User: How does this antibody Fv sit on its target, the sensor of an ECF-type sigma factor from Gilvibacter?

Target: MKKFYYILLLSFMLIGFSADAQRQRPNPGEIEAQKTAFITNNLDLTPEQAQKFWPIYNASEKRMESIRRQQREALMKVRLNGGAVSDSEAWDLIENLMSWEQSMLDERKNLVAQLKGVVTPQQILKLKRAEEEFKRRLLQAMQRRRKN

Starting design: VH: EVQLQQSGPELVQPGASVKISCKTSGYTFTDYIMHWVKQSHGKSLEWIGGIQPGNGAKSYKQSFKDKATLTVDKSSSTAYMELNSLTSEDSAVYYCATGAFLYWGQGTLVTVSA VL: DILLTQSPAILSVSPGERVSFSCRASQSIGFILHWFQQRINGSPRLLIEYADTLASGIPSRFSGSGSGTDFTLTINSVESEDIADYYCQQVFKWPYTFGSGTKLEIK

This is the structural model for those sequences.
Amino acid sequence: MKKFYYILLLSFMLIGFSADAQRQRPNPGEIEAQKTAFITNNLDLTPEQAQKFWPIYNASEKRMESIRRQQREALMKVRLNGGAVSDSEAWDLIENLMSWEQSMLDERKNLVAQLKGVVTPQQILKLKRAEEEFKRRLLQAMQRRRKN
Amino acid sequence: EVQLQQSGPELVQPGASVKISCKTSGYTFTDYIMHWVKQSHGKSLEWIGGIQPGNGAKSYKQSFKDKATLTVDKSSSTAYMELNSLTSEDSAVYYCATGAFLYWGQGTLVTVSA
Amino acid sequence: DILLTQSPAILSVSPGERVSFSCRASQSIGFILHWFQQRINGSPRLLIEYADTLASGIPSRFSGSGSGTDFTLTINSVESEDIADYYCQQVFKWPYTFGSGTKLEIK
């Protein structure tokens, strides 16, 4: 199971859908397969490149999700406290948030370094846009299903 | 403007080989996989394989692995497909396509005479 | 290999009519499907990418829909220049495959 799978599944569960409503959602394996096909196509990866790219990318996403989880936990702590924090606690949180953003940037730099020699730099340039466009298409598809 | 100009029609005997060229212009040759597609008379399109010109990485549909050989010449922005050991089953129009199938060549008719 | 089944094989319509082309995949491919037009003696022309997005330069009378296994290409008002064969293609996984095609004729 991929990190995107758990995040997306938890989003649907928090909306409080019944068991019958859950049958109408894409299964998490299908969403991950669509993402794989979409990014592979948008970077124009060959099968040989994809075989090497995907283990590297998936490992990077696992590490990135670990950082995002820490960020979410810190922000949840403030929310559970009704937004009340001391000046000292607020400054500590600000510093940690900046530190987590630096760690996410470092992880993206590490991903790029690992992809050298696996894919072309032109393919790497397309990665961020492909990721954002996939998320946009997935969100639009979920919104259309709700309206119908 | 993007152009994919394929070599002209081929009339060949069984057992021969043919090498089809696809000369490109109007885009960066190494940005996209060059795909090759077969269309037999009155039949649908069949993907043969593709080659990434930047590093020469290639893939083939299994049924074409022993039939087709894909190559590129980066200096002339030209892709090639060689078909070997031709039979009447290889008579078709062959297309090159790139830009994630946005741009297509005009097609090359290969006729294998009996 | 993923089989794409197109139906019907031939559509005959009058100018100005709405027409729909069907493509069914042998397994779920999400939205990872393209549509092509091929006029007589012409090369394939990309119409729709990723089930519902018009390719560059394609008239708005063309639209696409569907996901999973069932896909539809629609021309909302057929013009004489639309006489062609129409193909769906999956790029969900290798090998890429095309449907058998539907021929559009004008009465």
């Amino acid at each position: 199971m991929k990190k995107f799978y758990y995040i997306l599944l938890l989003s649907f569960m928090l909306i409080g859908f019944s068991a019958d409503a859950q049958r109408q959602r894409p299964n998490p394996g299908e969403i991950e397969a669509q993402k794989t096909a979409f990014i592979t196509n948008n970077l124009d990866l060959t099968p040989e490149q994809a075989q090497k790219f995907w283990p590297i990318y998936n490992a990077s996403e696992k590490r990135m999700e670990s950082i995002r989880r820490q960020q979410r936990e810190a922000l949840m702590k403030v929310r559970l406290n009704g937004g009340a924090v001391s000046d000292s606690e607020a400054w500590d949180l600000i510093e940690n948030l900046m530190s987590w953003e630096q760690s996410m940037l470092d992880e993206r730099k590490n991903l790029v370094a690992q992809l050298k020699g696996v894919v072309t730099p032109q393919q790497i340039l397309k990665l961020k846009r492909a990721e954002e466009e996939f998320k946009r298409r997935l969100l639009q598809a979920m919104q259309r299903r709700r309206k119908n | 403007e993007v152009q994919l100009q394929q070599s002209g029609p081929e009339l060949v005997q069984p057992g021969a080989s043919v090498k089809i060229s696809c000369k490109t212009s109007g885009y960066t040759f190494t940005d996209y996989i060059m795909h090759w597609v077969k269309q037999s008379h009155g039949k649908s399109l069949e993907w043969i394989g593709g080659i990434q010109p930047g590093n020469g990485a290639k893939s083939y549909k299994q049924s074409f692995k022993d039939k087709a050989t894909l190559t590129v010449d980066k200096s002339s922005s030209t892709a090639y497909m060689e078909l070997n050991s031709l039979t009447s089953e290889d008579s078709a129009v062959y297309y090159c396509a790139t830009g994630a199938f946005l741009y297509w060549g005009q097609g090359t008719l290969v006729t294998v005479s009996a | 290999d993923i089989l794409l089944t197109q139906s019907p094989a031939i559509l005959s319509v009058s100018p100005g009519e709405r027409v729909s082309f069907s493509c069914r995949a042998s397994q779920s491919i999400g939205f990872i499907l393209h549509w092509f037009q091929q006029r007589i003696n012409g090369s394939p022309r990309l119409l729709i990418e990723y089930a519902d997005t018009l390719a560059s330069g394609i008239p708005s009378r063309f639209s696409g829909s569907g996901s999973g296994t069932d896909f539809t290409l629609t021309i909302n008002s057929v013009e004489s220049e639309d006489i062609a064969d129409y193909y769906c293609q999956q790029v969900f996984k290798w090998p890429y495959t095309f449907g058998s095609g539907t021929k559009l004729e004008i009465k």

Reply: Every structure and outcome here comes from computation rather than experiment. Numbering is sequential along each chain.

The light chain lies across the target's helices. Light-chain Phe31 rests against target Gln34, Phe38, Phe134 and Arg137, while light-chain Asp52 pairs with target Arg137 and Arg144. Light-chain Trp94 covers target Thr40, Thr46, Pro47 and Ala50. The heavy chain mainly meets the target loop from Asp44 to Pro47. This design is our first reference.

User: What does heavy-chain Tyr32Asn + Ile33Tyr + Lys58Val do?

Reply: It comes out behind in the prediction, so the reference stays. Heavy-chain Ile33 originally lies against target Asp44 and Thr46, while the other two positions only graze the target. The variant has no reliable pose, so contacts cannot explain the loss.

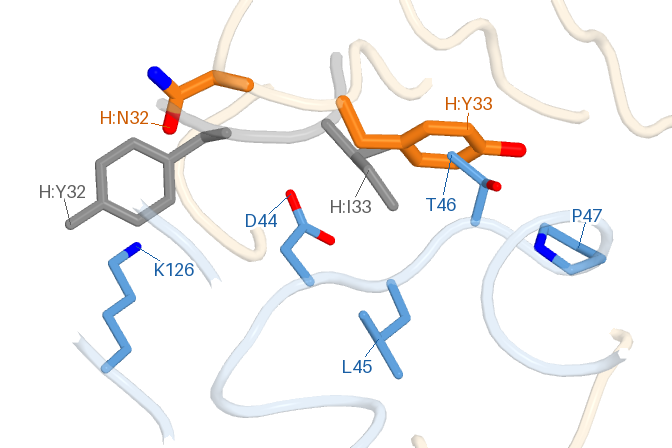
Heavy-chain Ile33Tyr and Tyr32Asn near target Asp44, Thr46 and Lys126, with old side chains gray, new ones orange and target residues blue. In every panel, a dashed line is a polar contact in that particular model; the description keeps to bonds found in a majority of the models.

User: And heavy-chain Tyr32Arg + light-chain Val91Thr?

Reply: The modelled interaction gets much stronger, and this becomes the reference. Where tyrosine hardly reached, heavy-chain Arg32 forms a salt bridge with target Asp44, despite the nearby positive charge of target Lys126. Light-chain Thr91 keeps valine's backbone hydrogen bond to target Asn41 and adds another through its hydroxyl. Both replacements plausibly suit these polar partners, though their contributions cannot be separated.

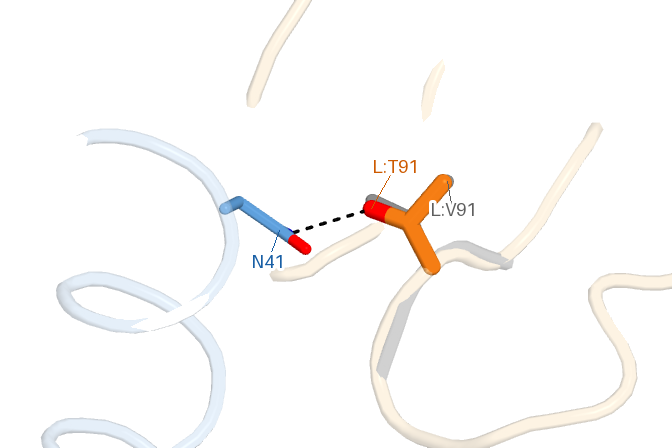
Light-chain Val91Thr beside target Asn41, with the old binder laid onto the new pose.

User: What about light-chain Asp52Tyr + Tyr96Phe?

Reply: This step is predicted to be beneficial, and both replacements carry forward. Light-chain position 52 trades a salt bridge with target Arg137 for packing against target Gln140, Ala141 and Arg144. Light-chain Phe31 also gains contacts, including target Leu138 and Ala141, while position 96 stays marginal. Covering this helix with a ring may be worth more than pairing charges.

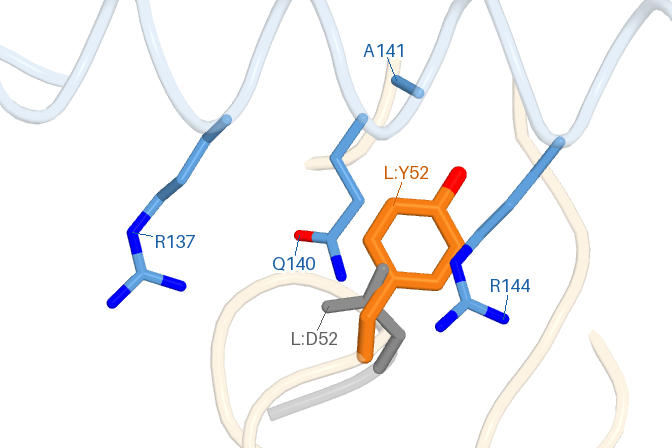
Light-chain Asp52Tyr with target Arg137, Gln140, Ala141 and Arg144.

User: How does heavy-chain Ala57His + light-chain Phe31Trp + Tyr52Arg fare?

Reply: It falls behind in the prediction and is dropped. Light-chain Trp31, though larger, loses target Leu138 and Ala141. Light-chain Arg52 gives up target Gln140 and Ala141 and sits near target Arg144, which probably repels it. Heavy-chain His57 touches target Thr46 as alanine did.

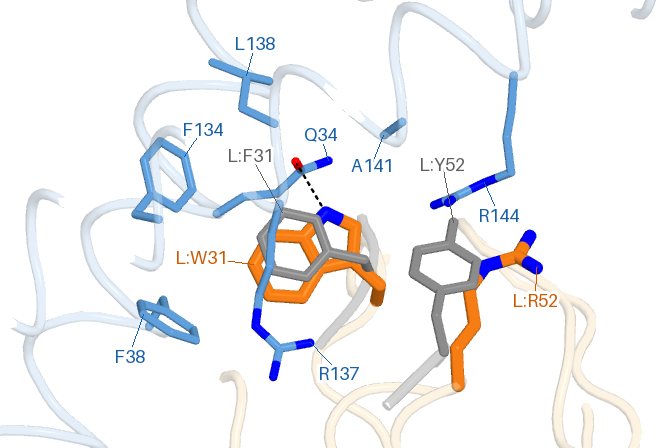
Light-chain Phe31Trp and Tyr52Arg with target Phe38, Phe134, Arg137 and Arg144.

User: What happens with light-chain Phe31Ile + Thr91Val?

Reply: The modelled interaction gets much weaker, so the reference holds. Light-chain Ile31 keeps the backbone hydrogen bond to target Gln34 but none of the ring's packing, suggesting that a shorter, branched side chain cannot span this patch. Light-chain Val91 loses the hydroxyl bond to target Asn41.

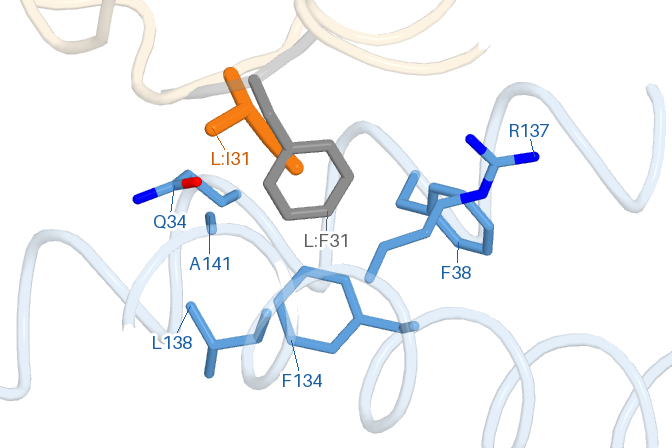
Light-chain Phe31Ile among target Gln34, Phe38, Phe134 and Leu138.

User: And light-chain Phe31Ile + Phe92Leu?

Reply: This pair is predicted to be strongly deleterious and is discarded. Of phenylalanine's packing partners, light-chain Ile31 retains only target Arg137. Light-chain Leu92 still meets target Ala33 and Ala37 but loses Gln34. Hydrophobic character alone seems a poor substitute for broad rings here.

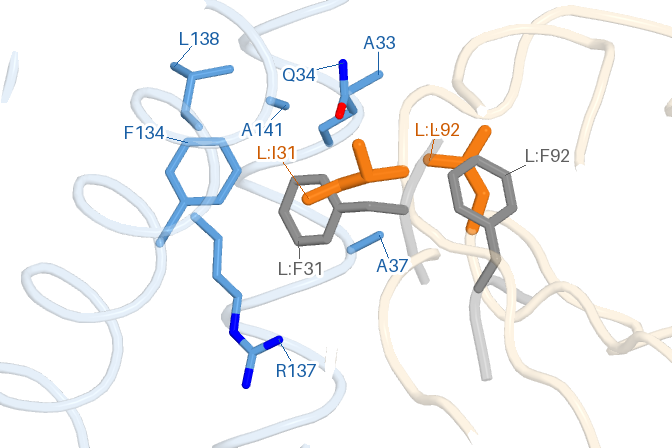
Light-chain Phe31Ile and Phe92Leu near target Ala33, Gln34, Ala37 and Arg137.

User: What does heavy-chain Arg32Tyr + Ile33Ser give?

Reply: A weaker modelled interaction, leaving the reference unchanged. Heavy-chain Ser33 hydrogen-bonds to target Asp44 instead of packing against it, and hydrogen bonds appear elsewhere too. However, heavy-chain Tyr32 loses the salt bridge to that aspartate, which the new bonds may not repay.

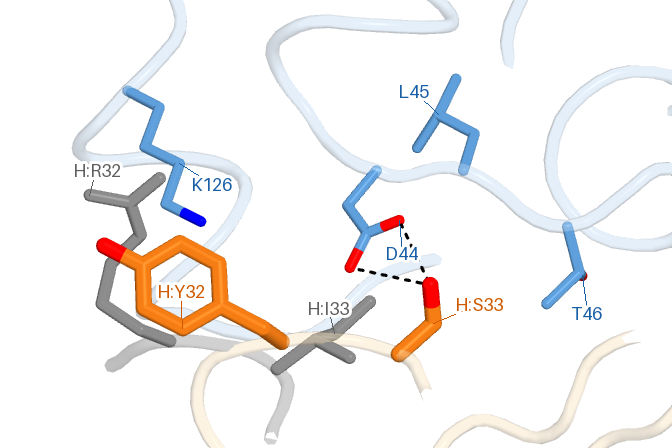
Heavy-chain Arg32Tyr and Ile33Ser beside target Asp44, Thr46 and Lys126.

User: How about light-chain Phe31Ile + Tyr52Asp + Thr91Val?

Reply: It comes out far behind in the prediction and is set aside. Light-chain Asp52 forms a salt bridge with target Arg144, but the packing of both rings disappears, along with the hydroxyl bond to target Asn41. The charge pair apparently cannot compensate.

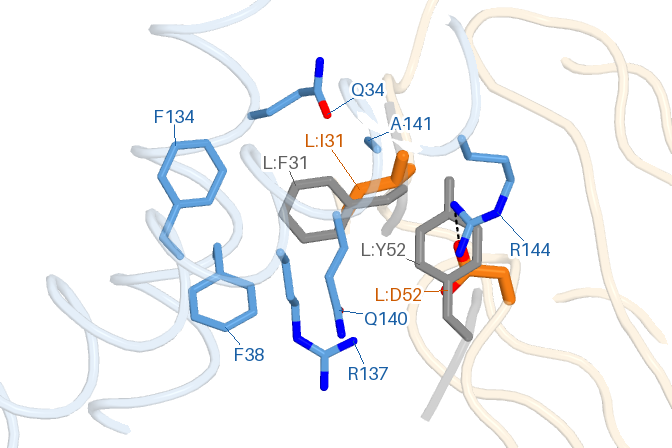
Light-chain Phe31Ile and Tyr52Asp with target Phe134, Arg137, Ala141 and Arg144.

User: And heavy-chain Ile33Ser + light-chain Phe31Ile + Trp94His?

Reply: The predicted effect is strongly deleterious, so none is kept. In the reference, these positions pack against target Asp44, the Phe134 patch and the Pro47 region, respectively. Shrinking them all could cost packing, but the variant's pose is too uncertain to tell.

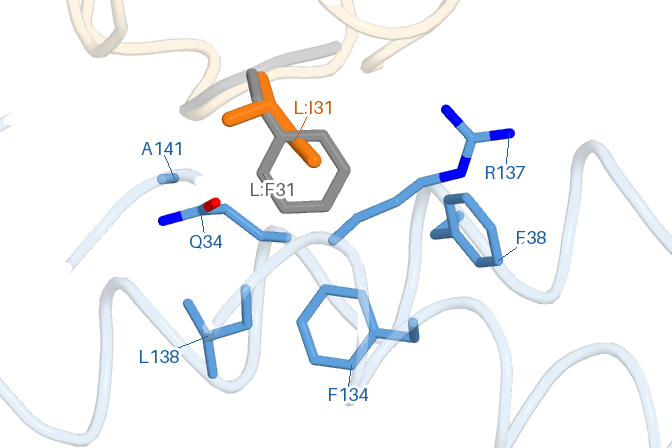
Light-chain Phe31Ile with target Gln34, Phe38, Phe134 and Arg137.

User: What follows from heavy-chain Arg32Tyr + light-chain Tyr52Asp + Thr91Val?

Reply: The modelled interaction weakens greatly, and the reference stands. The salt bridge to target Asp44 and the hydroxyl bond to target Asn41 vanish. Light-chain Asp52 pairs with target Arg137 and Arg144, yet tyrosine's packing goes, and light-chain Phe31 loses target Leu138 and Ala141. This hints that the two rings help seat each other.

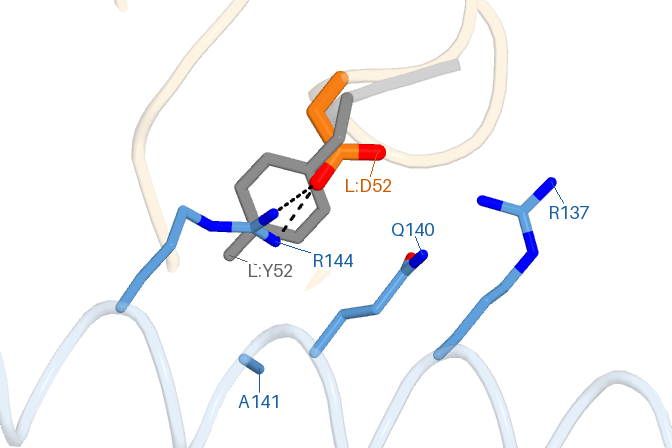
Light-chain Tyr52Asp facing target Arg137, Gln140, Ala141 and Arg144.

User: What about heavy-chain Ile33Met + Ala57Ser + Gly99Lys?

Reply: It comes out ahead in the prediction and becomes the reference. Heavy-chain Met33 keeps the packing against target Asp44 and adds a backbone hydrogen bond to it. Heavy-chain Ser57 eases off target Thr46, and heavy-chain Lys99, like glycine, makes no lasting contact.

Nearby, heavy-chain Arg32 bonds to the backbone of target Asn41, and heavy-chain Gln52 to target Gln49 and the Asp44 backbone. This network may outweigh some lost light-chain packing against target Phe38, though no single replacement can be credited.

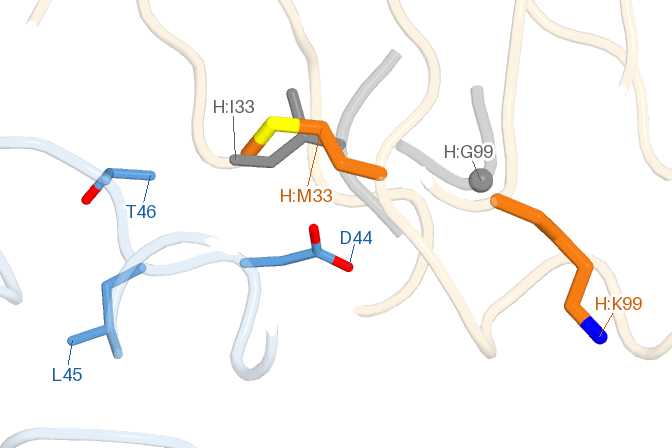
Heavy-chain Ile33Met and Gly99Lys with target Asp44, Leu45 and Thr46.

User: How does heavy-chain Ser59Asn + light-chain Tyr50Pro + Tyr52His do?

Reply: It is predicted to be deleterious and is not adopted. Light-chain Tyr50 packs against target Phe38 and Arg137 and hydrogen-bonds to Asn42, whereas proline offers only a backbone bond to Arg137. Light-chain His52 merely brushes target Arg144. Heavy-chain Asn59 still meets target Pro47, so losing the tyrosines is the likelier cause.

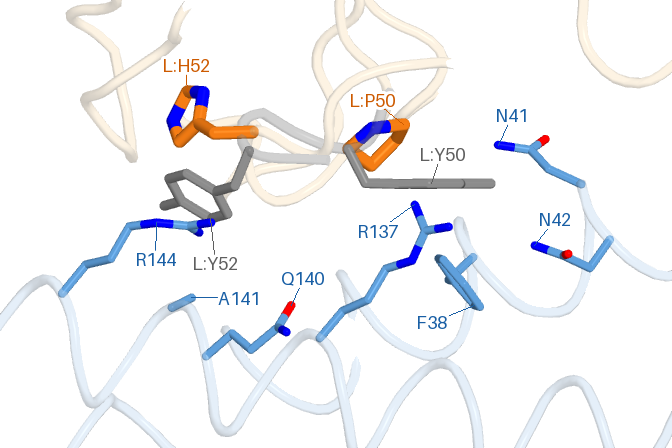
Light-chain Tyr50Pro and Tyr52His near target Phe38, Asn42, Arg137 and Arg144.

User: And light-chain Tyr52Asp + Trp94Phe?

Reply: The prediction puts this far behind the reference, which stays. Light-chain Asp52 again swaps packing for a salt bridge with target Arg144. Light-chain Phe94 holds target Thr46 and Pro47 but loses Thr40 and Ala50, probably because its ring is smaller.

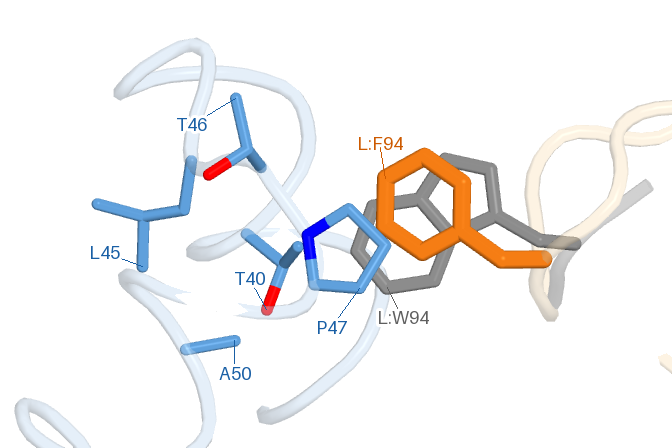
Light-chain Trp94Phe with target Thr40, Thr46, Pro47 and Ala50.

User: What does light-chain Thr91Pro + Phe96Leu do?

Reply: The modelled interaction gets weaker, and neither is kept. Light-chain Pro91 retains the backbone bond to target Asn41 but has no hydroxyl, and light-chain Leu96 loses an already faint contact there. The hydrogen bonds recently gained by heavy-chain Arg32 and Gln52 also disappear, suggesting an effect across both chains.

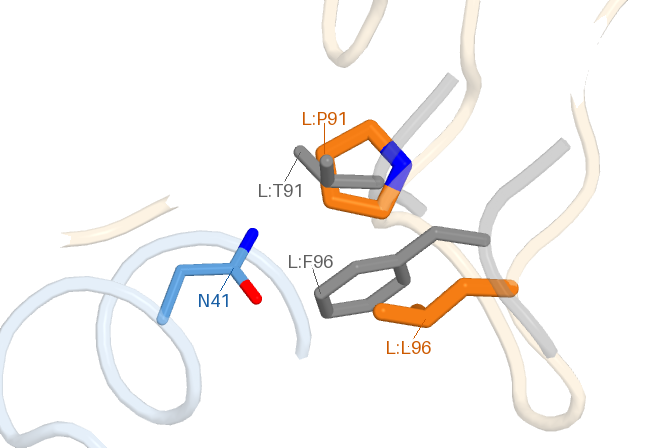
Light-chain Thr91Pro and Phe96Leu beside target Asn41.

User: Which design is best overall?

Reply: The current reference, predicted to be far ahead of the start. It carries heavy-chain Tyr32Arg + Ile33Met + Ala57Ser + Gly99Lys and light-chain Asp52Tyr + Val91Thr + Tyr96Phe.

Final design: VH: EVQLQQSGPELVQPGASVKISCKTSGYTFTDRMMHWVKQSHGKSLEWIGGIQPGNGSKSYKQSFKDKATLTVDKSSSTAYMELNSLTSEDSAVYYCATKAFLYWGQGTLVTVSA VL: DILLTQSPAILSVSPGERVSFSCRASQSIGFILHWFQQRINGSPRLLIEYAYTLASGIPSRFSGSGSGTDFTLTINSVESEDIADYYCQQTFKWPFTFGSGTKLEIK

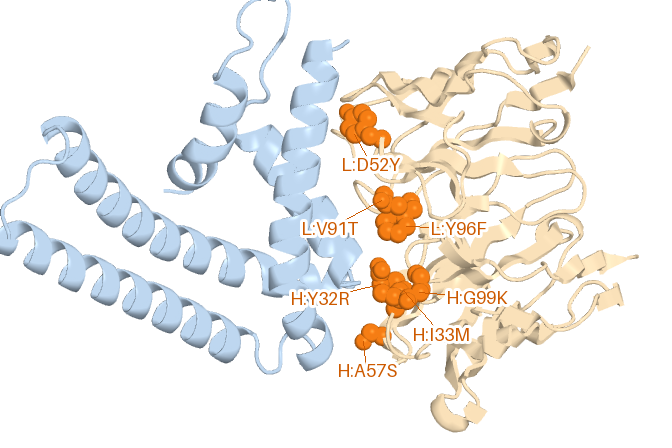
The whole final complex, with the target pale blue, the binder pale orange and side chains that differ from the start as orange spheres.

User: What does this target want from a binder?

Reply: The predictions favor aromatic packing on its helices and polar partners around target Asn41 and Asp44. On the light chain, that means Phe31, Tyr50, Tyr52, Phe92 and Trp94, with a small hydroxyl side chain at 91. On the heavy chain, it means a positive Arg32 for target Asp44, a flexible hydrophobic Met33 beside it, and Gln52 for hydrogen bonds.

They disfavor shrinking those rings, enlarging light-chain Phe31, putting either charge at light-chain 52, or removing the Asp44 salt bridge or Asn41 hydroxyl bond to the target. Because the replacements come in groups, each of these preferences remains an inference.